The target is EDD80_10818, a bacterial protein of the UPF0235 family; the sequence used here may represent one domain of it. Its binding site was formed by a short strand, parts of two helices and nearby loops, with hydrophobic and charged side chains lying close together.

Target sequence: MIQPHAEGVILFLHIQPGASTTEVAGLYGDSLKIRVHAPPVDGKANKALLDFLTKLFDVPRSRVQLLKGETGRKKSVLIRGISLPAAKAVLPEK

Starting nanobody sequence: EVQLVESGGGLVQPGGSLRLSCAASDYTADILRMGWYRQAPGKGREFVAAISRDDTTYYADSVKGRFTISRDNSKNTVYLQMNSLRAEDTAVYYCAALRIFRGFKRYWGQGTQVTVSS

A model of the two together, with the target as the first chain:
């Protein structure tokens, strides 16, 4: 679900668009499941996801970068400037 | 809505101790984490410590072994015992509560100043 990175952490996500609210929905295999309040149009769902992650991790938007999964439900995101313990403190446990 | 009230900040000499408290009004079972962040002048807010509903604890590496987070039996109040304080611990300390299921919500206290100075 989360790995250390030289600049911060990488999240592995499973995205469910079209939800009534944007929220963490638990775990899905080795991924963090996130429901996203956006239409299932890739650009809009990706923006909503990254905006949500800035608030979840309390980091500036410039530190949140989609790495993989631009057009799919399985995504990876780099959060720069956060330590692994700090990131784990806001995530559900297995 | 949850409101967080911090207390226990102050001025202390290096090597000294302080205990911070954070009482949550209107606490709900939806709160996944409570914890502490800090912000020194000219720096971003950084994570210090957190405790989950099941009492799992998380610490920044810079405070591990010196700071201890704990909670009362009602789970409405969290404490941060800060020992072996250093000048670099000088900051405003913010209590935070986090709900992430059934709608994200993060609650912040107003902050309490901790100053470590000879």
């Amino acid at each position: 679900m989360i790995q250390p990175h030289a600049e911060g952490v990488i999240l592995f996500l499973h995205i469910q668009p079209g939800a009534s609210t944007t929220e963490v929905a638990g775990l899905y295999g080795d991924s963090l499941k996130i429901r996203v309040h956006a239409p299932p149009v890739d650009g809009k769902a990706n923006k909503a996801l990254l905006d949500f992650l800035t608030k979840l991790f309390d980091v500036p938007r410039s530190r949140v970068q989609l790495l993989k999964g631009e057009t799919g439900r399985k995504k990876s995101v780099l959060i720069r400037g956060i330590s692994l313990p700090a990131a784990k403190a806001v995530l559900p446990e297995k | 809505e949850v409101q967080l009230v911090e207390s226990g900040g102050g001025l202390v000499q290096p090597g000294g101790s302080l205990r911070l408290s954070c009482a949550a009004s209107d606490y709900t079972a939806d709160i996944l984490r409570m914890g502490w962040y800090r912000q020194a002048p000219g720096k971003g807010r950084e994570f210090v410590a957190a405790i989950s509903r099941d009492d799992t604890t998380y610490y920044a590496d810079s405070v591990k072994g010196r700071f201890t987070i704990s909670r009362d039996n009602s789970k409405n109040t969290v404490y941060l015992q800060m020992n072996s304080l250093r000048a670099e611990d000088t900051a405003v300390y913010y209590c935070a509560a986090l709900r992430i299921f059934r709608g994200f919500k993060r609650y912040w206290g107003q902050g309490t100043q901790v100053t470590v100075s000879s």

Residues are numbered sequentially along each chain, not by an antibody scheme. All structures and effects described here are a model's predictions, and real binding may differ.

In the starting design, the nanobody's CDR3 lay against the target's strand around Val24, the helix carrying Phe52 and Leu56, and the stretch from Val90 to Pro92. CDR1, CDR2 and framework residue Phe47 met the target between Pro85 and Glu93, and framework Arg45 formed a salt bridge with target Asp58. All mutations were in the nanobody. Each round was built on and compared with the best design so far, called the reference.

Round 1 introduced Leu98Lys in CDR3, and predicted affinity fell sharply. The leucine had packed against target Val90, whereas the variant could not be placed reliably on the target. A charged amine was probably costly beside this hydrophobic side chain.

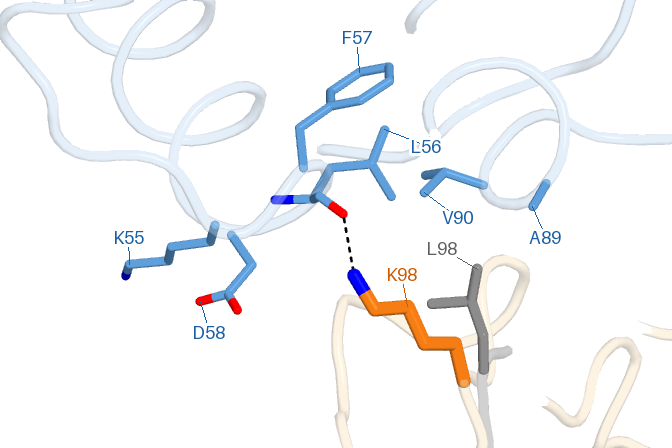
Leu98Lys near target Leu56 and Val90, with the old side chain gray, the new one orange and target residues blue. Here and below, any dashes link polar atoms that lie close in one sampled model; the discussion ignores those that don't recur across predictions.

Round 2 combined Arg33Trp + Thr56Leu + Tyr58Glu + Phe101Trp, and computed binding went down steeply. In CDR1, Arg33 had hydrogen-bonded to the backbone of target Ala89 and Leu91. In CDR2, Thr56 had grazed target Glu93, while Tyr58 had hydrogen-bonded to it and rested on Lys88 and Ala89. Phe101 of CDR3 had covered target Ala25 and Pro92. No dependable pose emerged. Bulky tryptophans or a new negative charge near Glu93 might have been responsible, but their effects could not be separated.

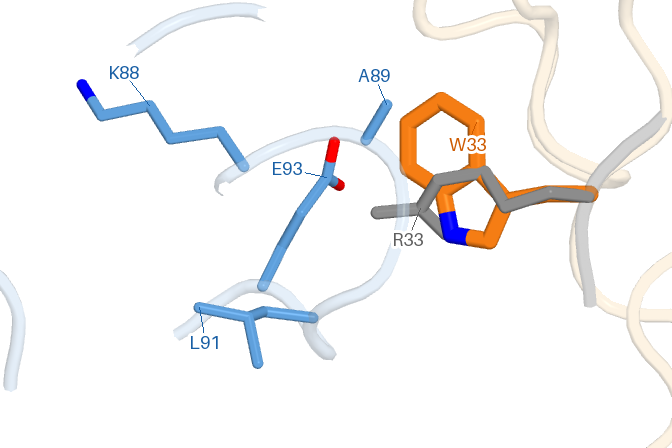
Arg33Trp near target Ala89 and Leu91, with the variant laid onto the reference pose.

In round 3, Arg99Gln in CDR3 decreased predicted affinity. The arginine had made no persistent contact with the target, yet the variant's binding mode was uncertain. The contacts did not explain this result.

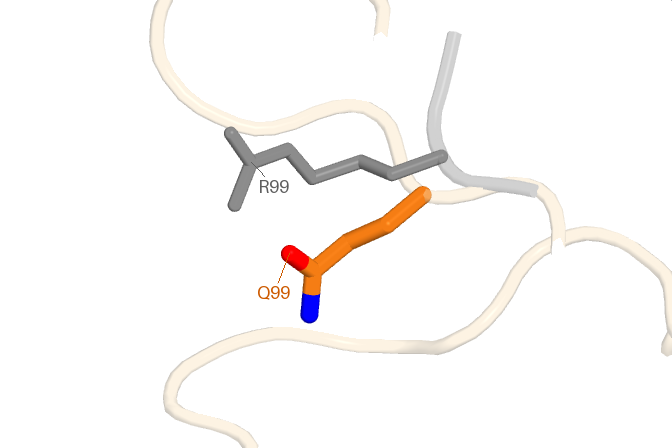
Arg99Gln, with no target residue close enough to be drawn.

Arg33Tyr + Asp54Val, in round 4, was expected to hurt binding badly. It removed the arginine that bonded to the target backbone, along with a CDR2 aspartate unfavorably close to target Glu93. The model found no convincing pose, so any relief of charge repulsion was apparently outweighed, perhaps by a rigid ring fitting poorly against target Ala89.

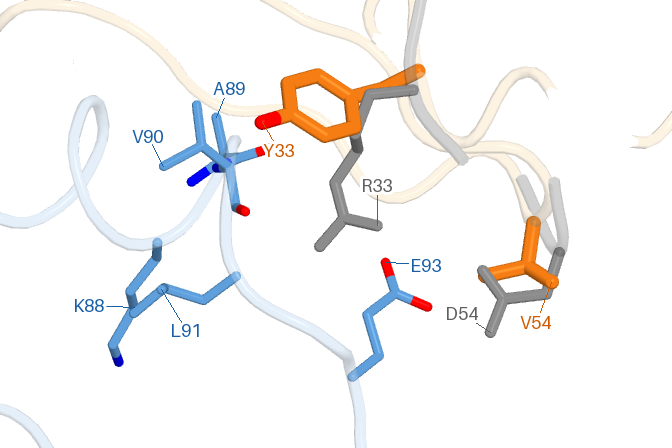
Arg33Tyr + Asp54Val near target Ala89, Leu91 and Glu93.

Round 5 altered CDR3 with Leu98Lys + Ile100Val + Phe104Leu + Arg106Ser, giving a variant far less likely to bind, by the model. Ile100 had packed on target Val24, Leu91 and Pro92, and Phe104 on Phe52, Lys55 and Leu56. Arg106 had hydrogen-bonded to the backbone of the last two. The new contacts could not be established. Since Leu98Lys alone had caused a large predicted loss, little could be learned about the three smaller side chains.

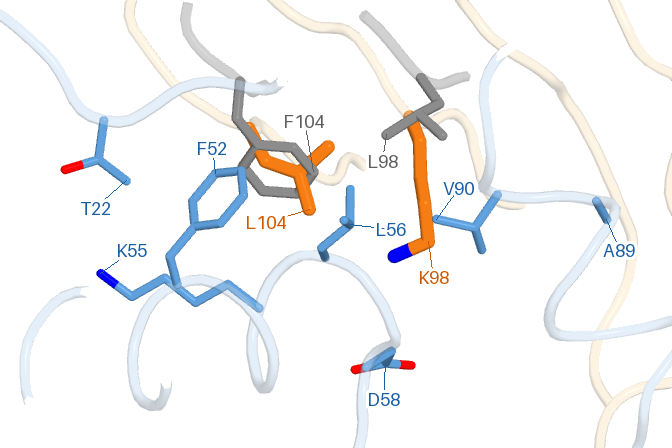
Phe104Leu and Leu98Lys near target Phe52, Leu56 and Val90.

With Arg33Tyr + Tyr58Ile + Leu98Phe + Phe101Tyr in round 6, predicted affinity dropped heavily. These mutations touched contacts along the target from Lys88 to Glu93, and left no well-defined complex. Every variant with an aromatic residue at position 33 had now fared poorly, suggesting limited room there, though each carried other mutations.

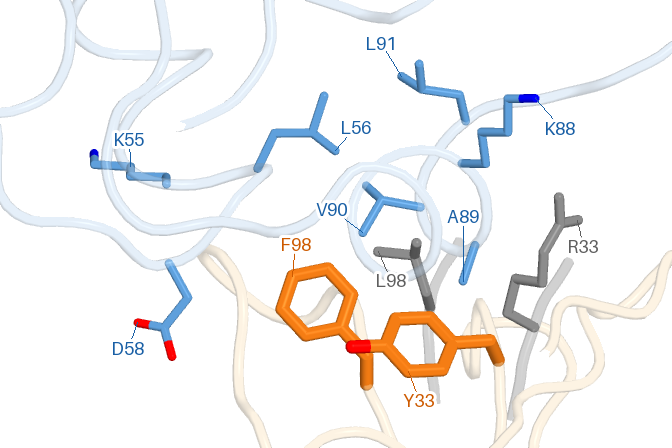
Arg33Tyr and Leu98Phe near target Ala89, Val90 and Leu91.

Round 7 tested Tyr58Val alone, and computed binding went down. The variant's pose was unresolved, but valine offers neither the broad ring that had lain on target Lys88 and Ala89 nor the hydroxyl that had reached Glu93. This suggested that tyrosine's size and reach mattered.

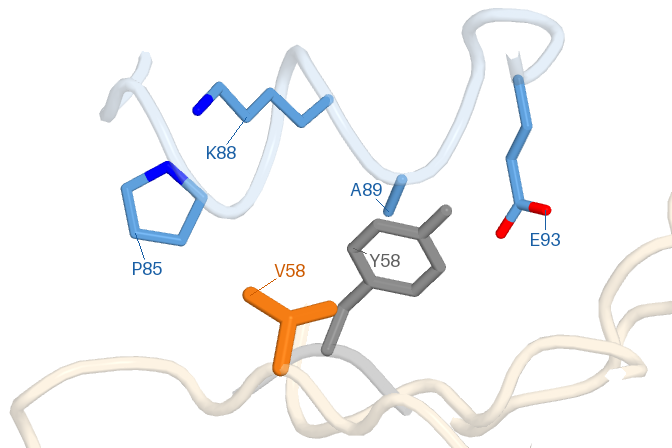
Tyr58Val near target Lys88, Ala89 and Glu93.

Round 8 brought Arg33Asn + Asp54Glu + Gly103Ala + Phe104Gly, and predicted affinity stayed about level. Asn33 kept a hydrogen bond to the backbone of target Ala89, and Glu54 still placed a negative charge near Glu93. Ala103 lost the glycine's backbone hydrogen bond to target Glu23, and Gly104 only skimmed the helix that phenylalanine had covered. Nanobody Thr56 gained a hydrogen bond to Glu93, so gains may have offset losses. The starting design remained the reference.

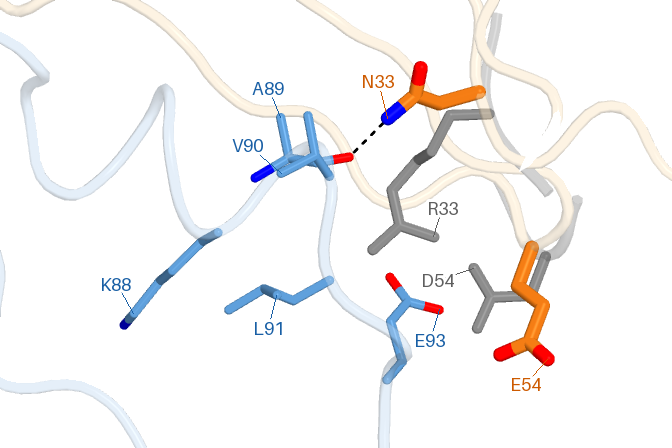
Arg33Asn and Asp54Glu near target Ala89, Leu91 and Glu93.

In round 9, Ile100Leu increased predicted affinity. Leucine packed on the same target residues as isoleucine: Val24, Leu91 and Pro92. The two are equal in size, so moving the branch farther from the backbone presumably improved the fit to this hydrophobic patch. The variant became the reference.

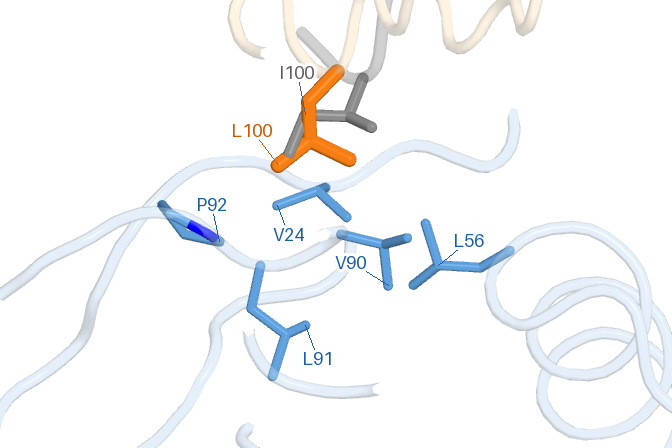
Ile100Leu among target Val24, Leu91 and Pro92.

Ala29Ser + Asp54Ser + Leu98Ile + Arg102Gly followed in round 10, and computed binding went up. Ser54 hydrogen-bonded to target Glu93, replacing a like-charge encounter with a favorable one. This was a plausible source of the gain, although it was not tested alone. Ile98 preserved the packing on target Val90, position 29 in CDR1 still had no lasting contact, and Gly102 in CDR3 only brushed Glu23, as the arginine had. Nanobody Arg33 lost some packing against Glu93. All four mutations were carried forward.

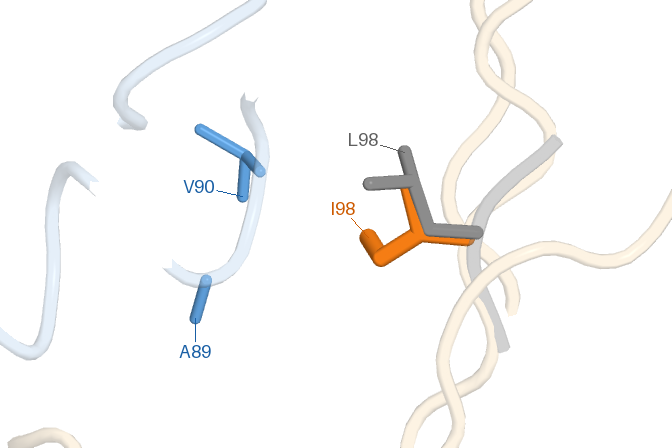
Leu98Ile beside target Ala89 and Val90.

Round 11 paired Leu32Gln + Arg33Ala in CDR1, and predicted affinity rose. Gln32 lightly touched target Leu91 and Glu93, where leucine had made no regular contact. Ala33 gave up the arginine's hydrogen bonds and scarcely reached Ala89, while nanobody Tyr58 gained packing on target Pro85. A small residue at 33 may have let the surfaces settle together, consistent with the tolerated asparagine and the poor aromatic variants. The credit belonged to the pair, which joined the reference.

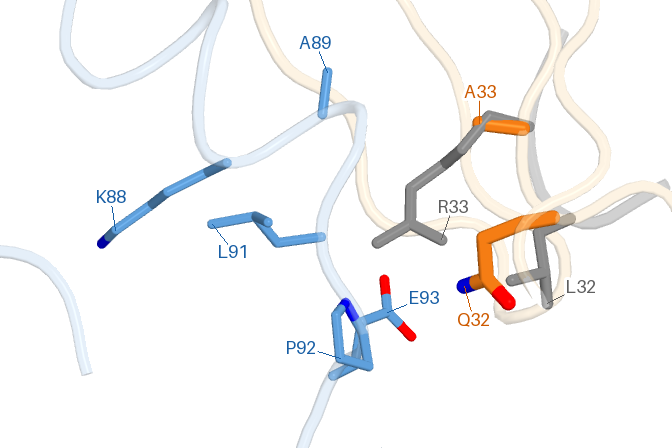
Arg33Ala + Leu32Gln near target Ala89, Leu91 and Glu93.

Gly103Pro, in round 12, made little difference to computed binding. The backbone hydrogen bond to target Glu23 gave way to a glancing contact. Either that bond contributed little or a stiffer loop compensated for it. Glycine was retained.

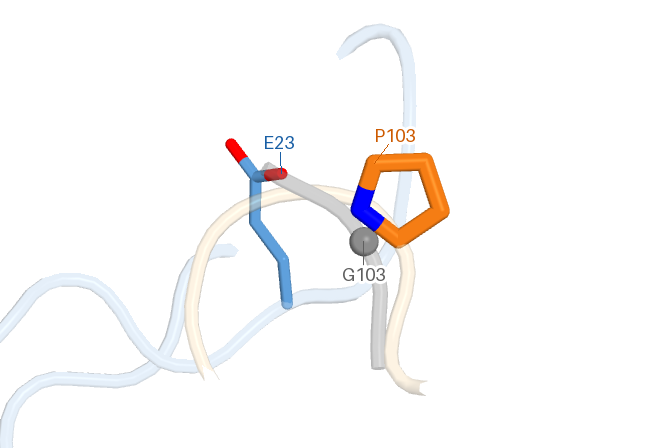
Gly103Pro beside target Glu23.

Round 13 made Met34Thr + Arg53Ser, in CDR1 and CDR2 respectively, with no appreciable change in predicted affinity. Neither position engaged the target consistently before or after, and the pair was not adopted.

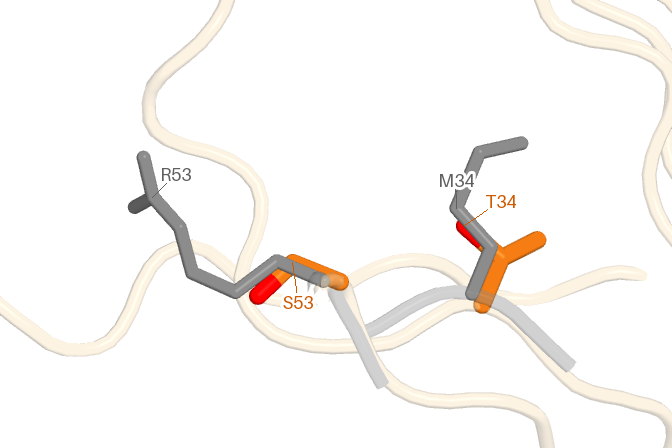
Arg53Ser + Met34Thr, with no target residue near enough to appear.

In round 14, Tyr58Met + Gly103Ala + Phe104Asn + Arg106Asn sent computed binding down sharply. The original residues had packed on target Pro85, Lys88 and Ala89, bonded to Glu23, covered the Phe52 helix and bonded to the backbone of Leu56. The variant had no trustworthy pose. Round 8 had tolerated Ala103 and the loss of Phe104, so suspicion fell more on losing Tyr58 or Arg106, or on placing polar Asn104 against a largely hydrophobic surface.

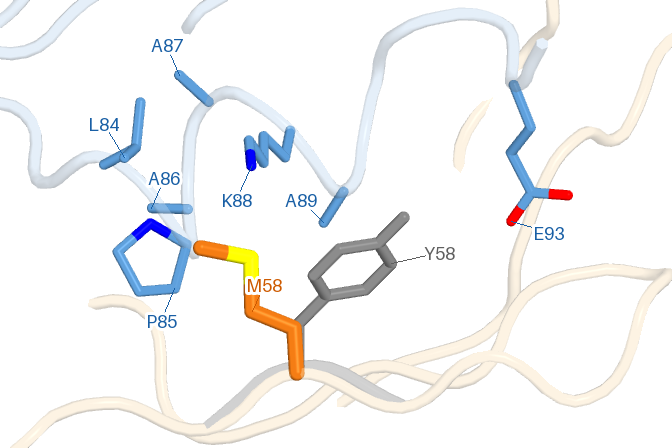
Tyr58Met near target Pro85, Lys88 and Ala89, with the variant laid onto the reference pose.

After Asp30Ser + Arg53Ser in round 15, predicted affinity held steady. Like position 53, position 30 in CDR1 lacked a stable target contact with either side chain, which probably explained the indifference. The reference was unchanged.

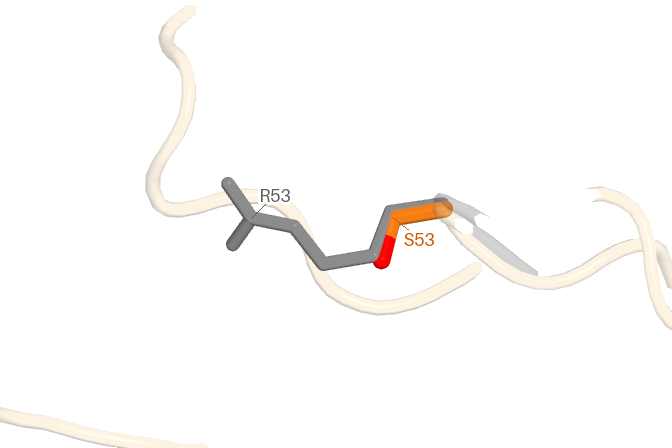
Arg53Ser, with no target residue within drawing distance.

Round 16 introduced Leu100Phe, and predicted affinity decreased. The ring still packed on target Leu91 and Pro92, but traded Val24 for Val90. Together with the isoleucine comparison, this suggested that the patch rewarded leucine's shape more than added hydrophobic bulk. Leucine stayed.

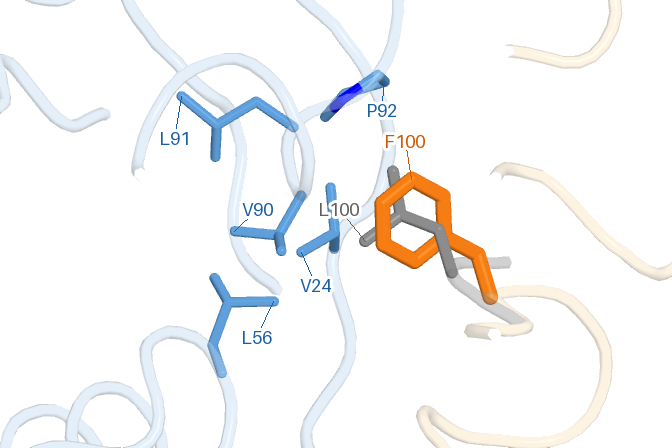
Leu100Phe among target Val24, Val90, Leu91 and Pro92.

The best design was therefore that of round 11, carrying Ala29Ser + Leu32Gln + Arg33Ala + Asp54Ser + Leu98Ile + Ile100Leu + Arg102Gly. Its predicted affinity was far above that of the starting nanobody, and its interface was modelled with confidence.

Final nanobody sequence: EVQLVESGGGLVQPGGSLRLSCAASDYTSDIQAMGWYRQAPGKGREFVAAISRSDTTYYADSVKGRFTISRDNSKNTVYLQMNSLRAEDTAVYYCAAIRLFGGFKRYWGQGTQVTVSS

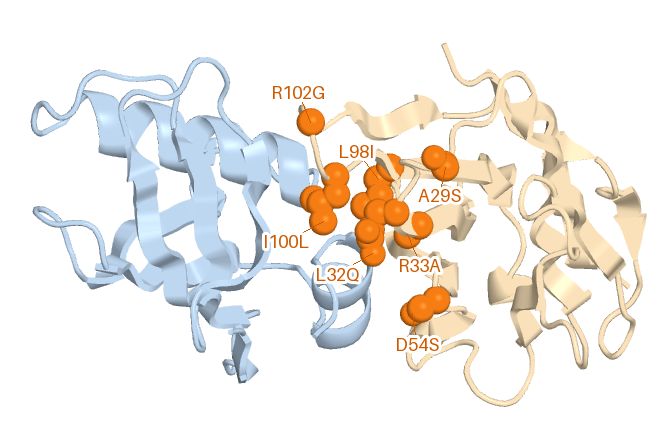
The final complex, with the target pale blue, the nanobody pale orange and side chains that differ from the start as orange spheres.

Against this target, the predictions favored a hydrophobic CDR3 of well-matched shape: a branched aliphatic residue at 98 on target Val90, and leucine at 100 on Val24, Leu91 and Pro92. Phe101 on target Val24 and Pro92, Phe104 on the Phe52 helix and Arg106 at the Leu56 backbone completed this side, though their individual worth was not isolated. On the other side, Tyr58 and framework Phe47 covered the target helix around Pro85 and Ala89. The favored design also had a small residue at 33 beside Gln32, and neutral hydrogen-bond donors, Ser52 and Ser54, facing target Glu93. The predictions argued against lysine at 98, phenylalanine at 100, and replacing Tyr58 or Arg99. Less directly, they disfavored aromatic rings at 33 and acidic side chains near Glu93.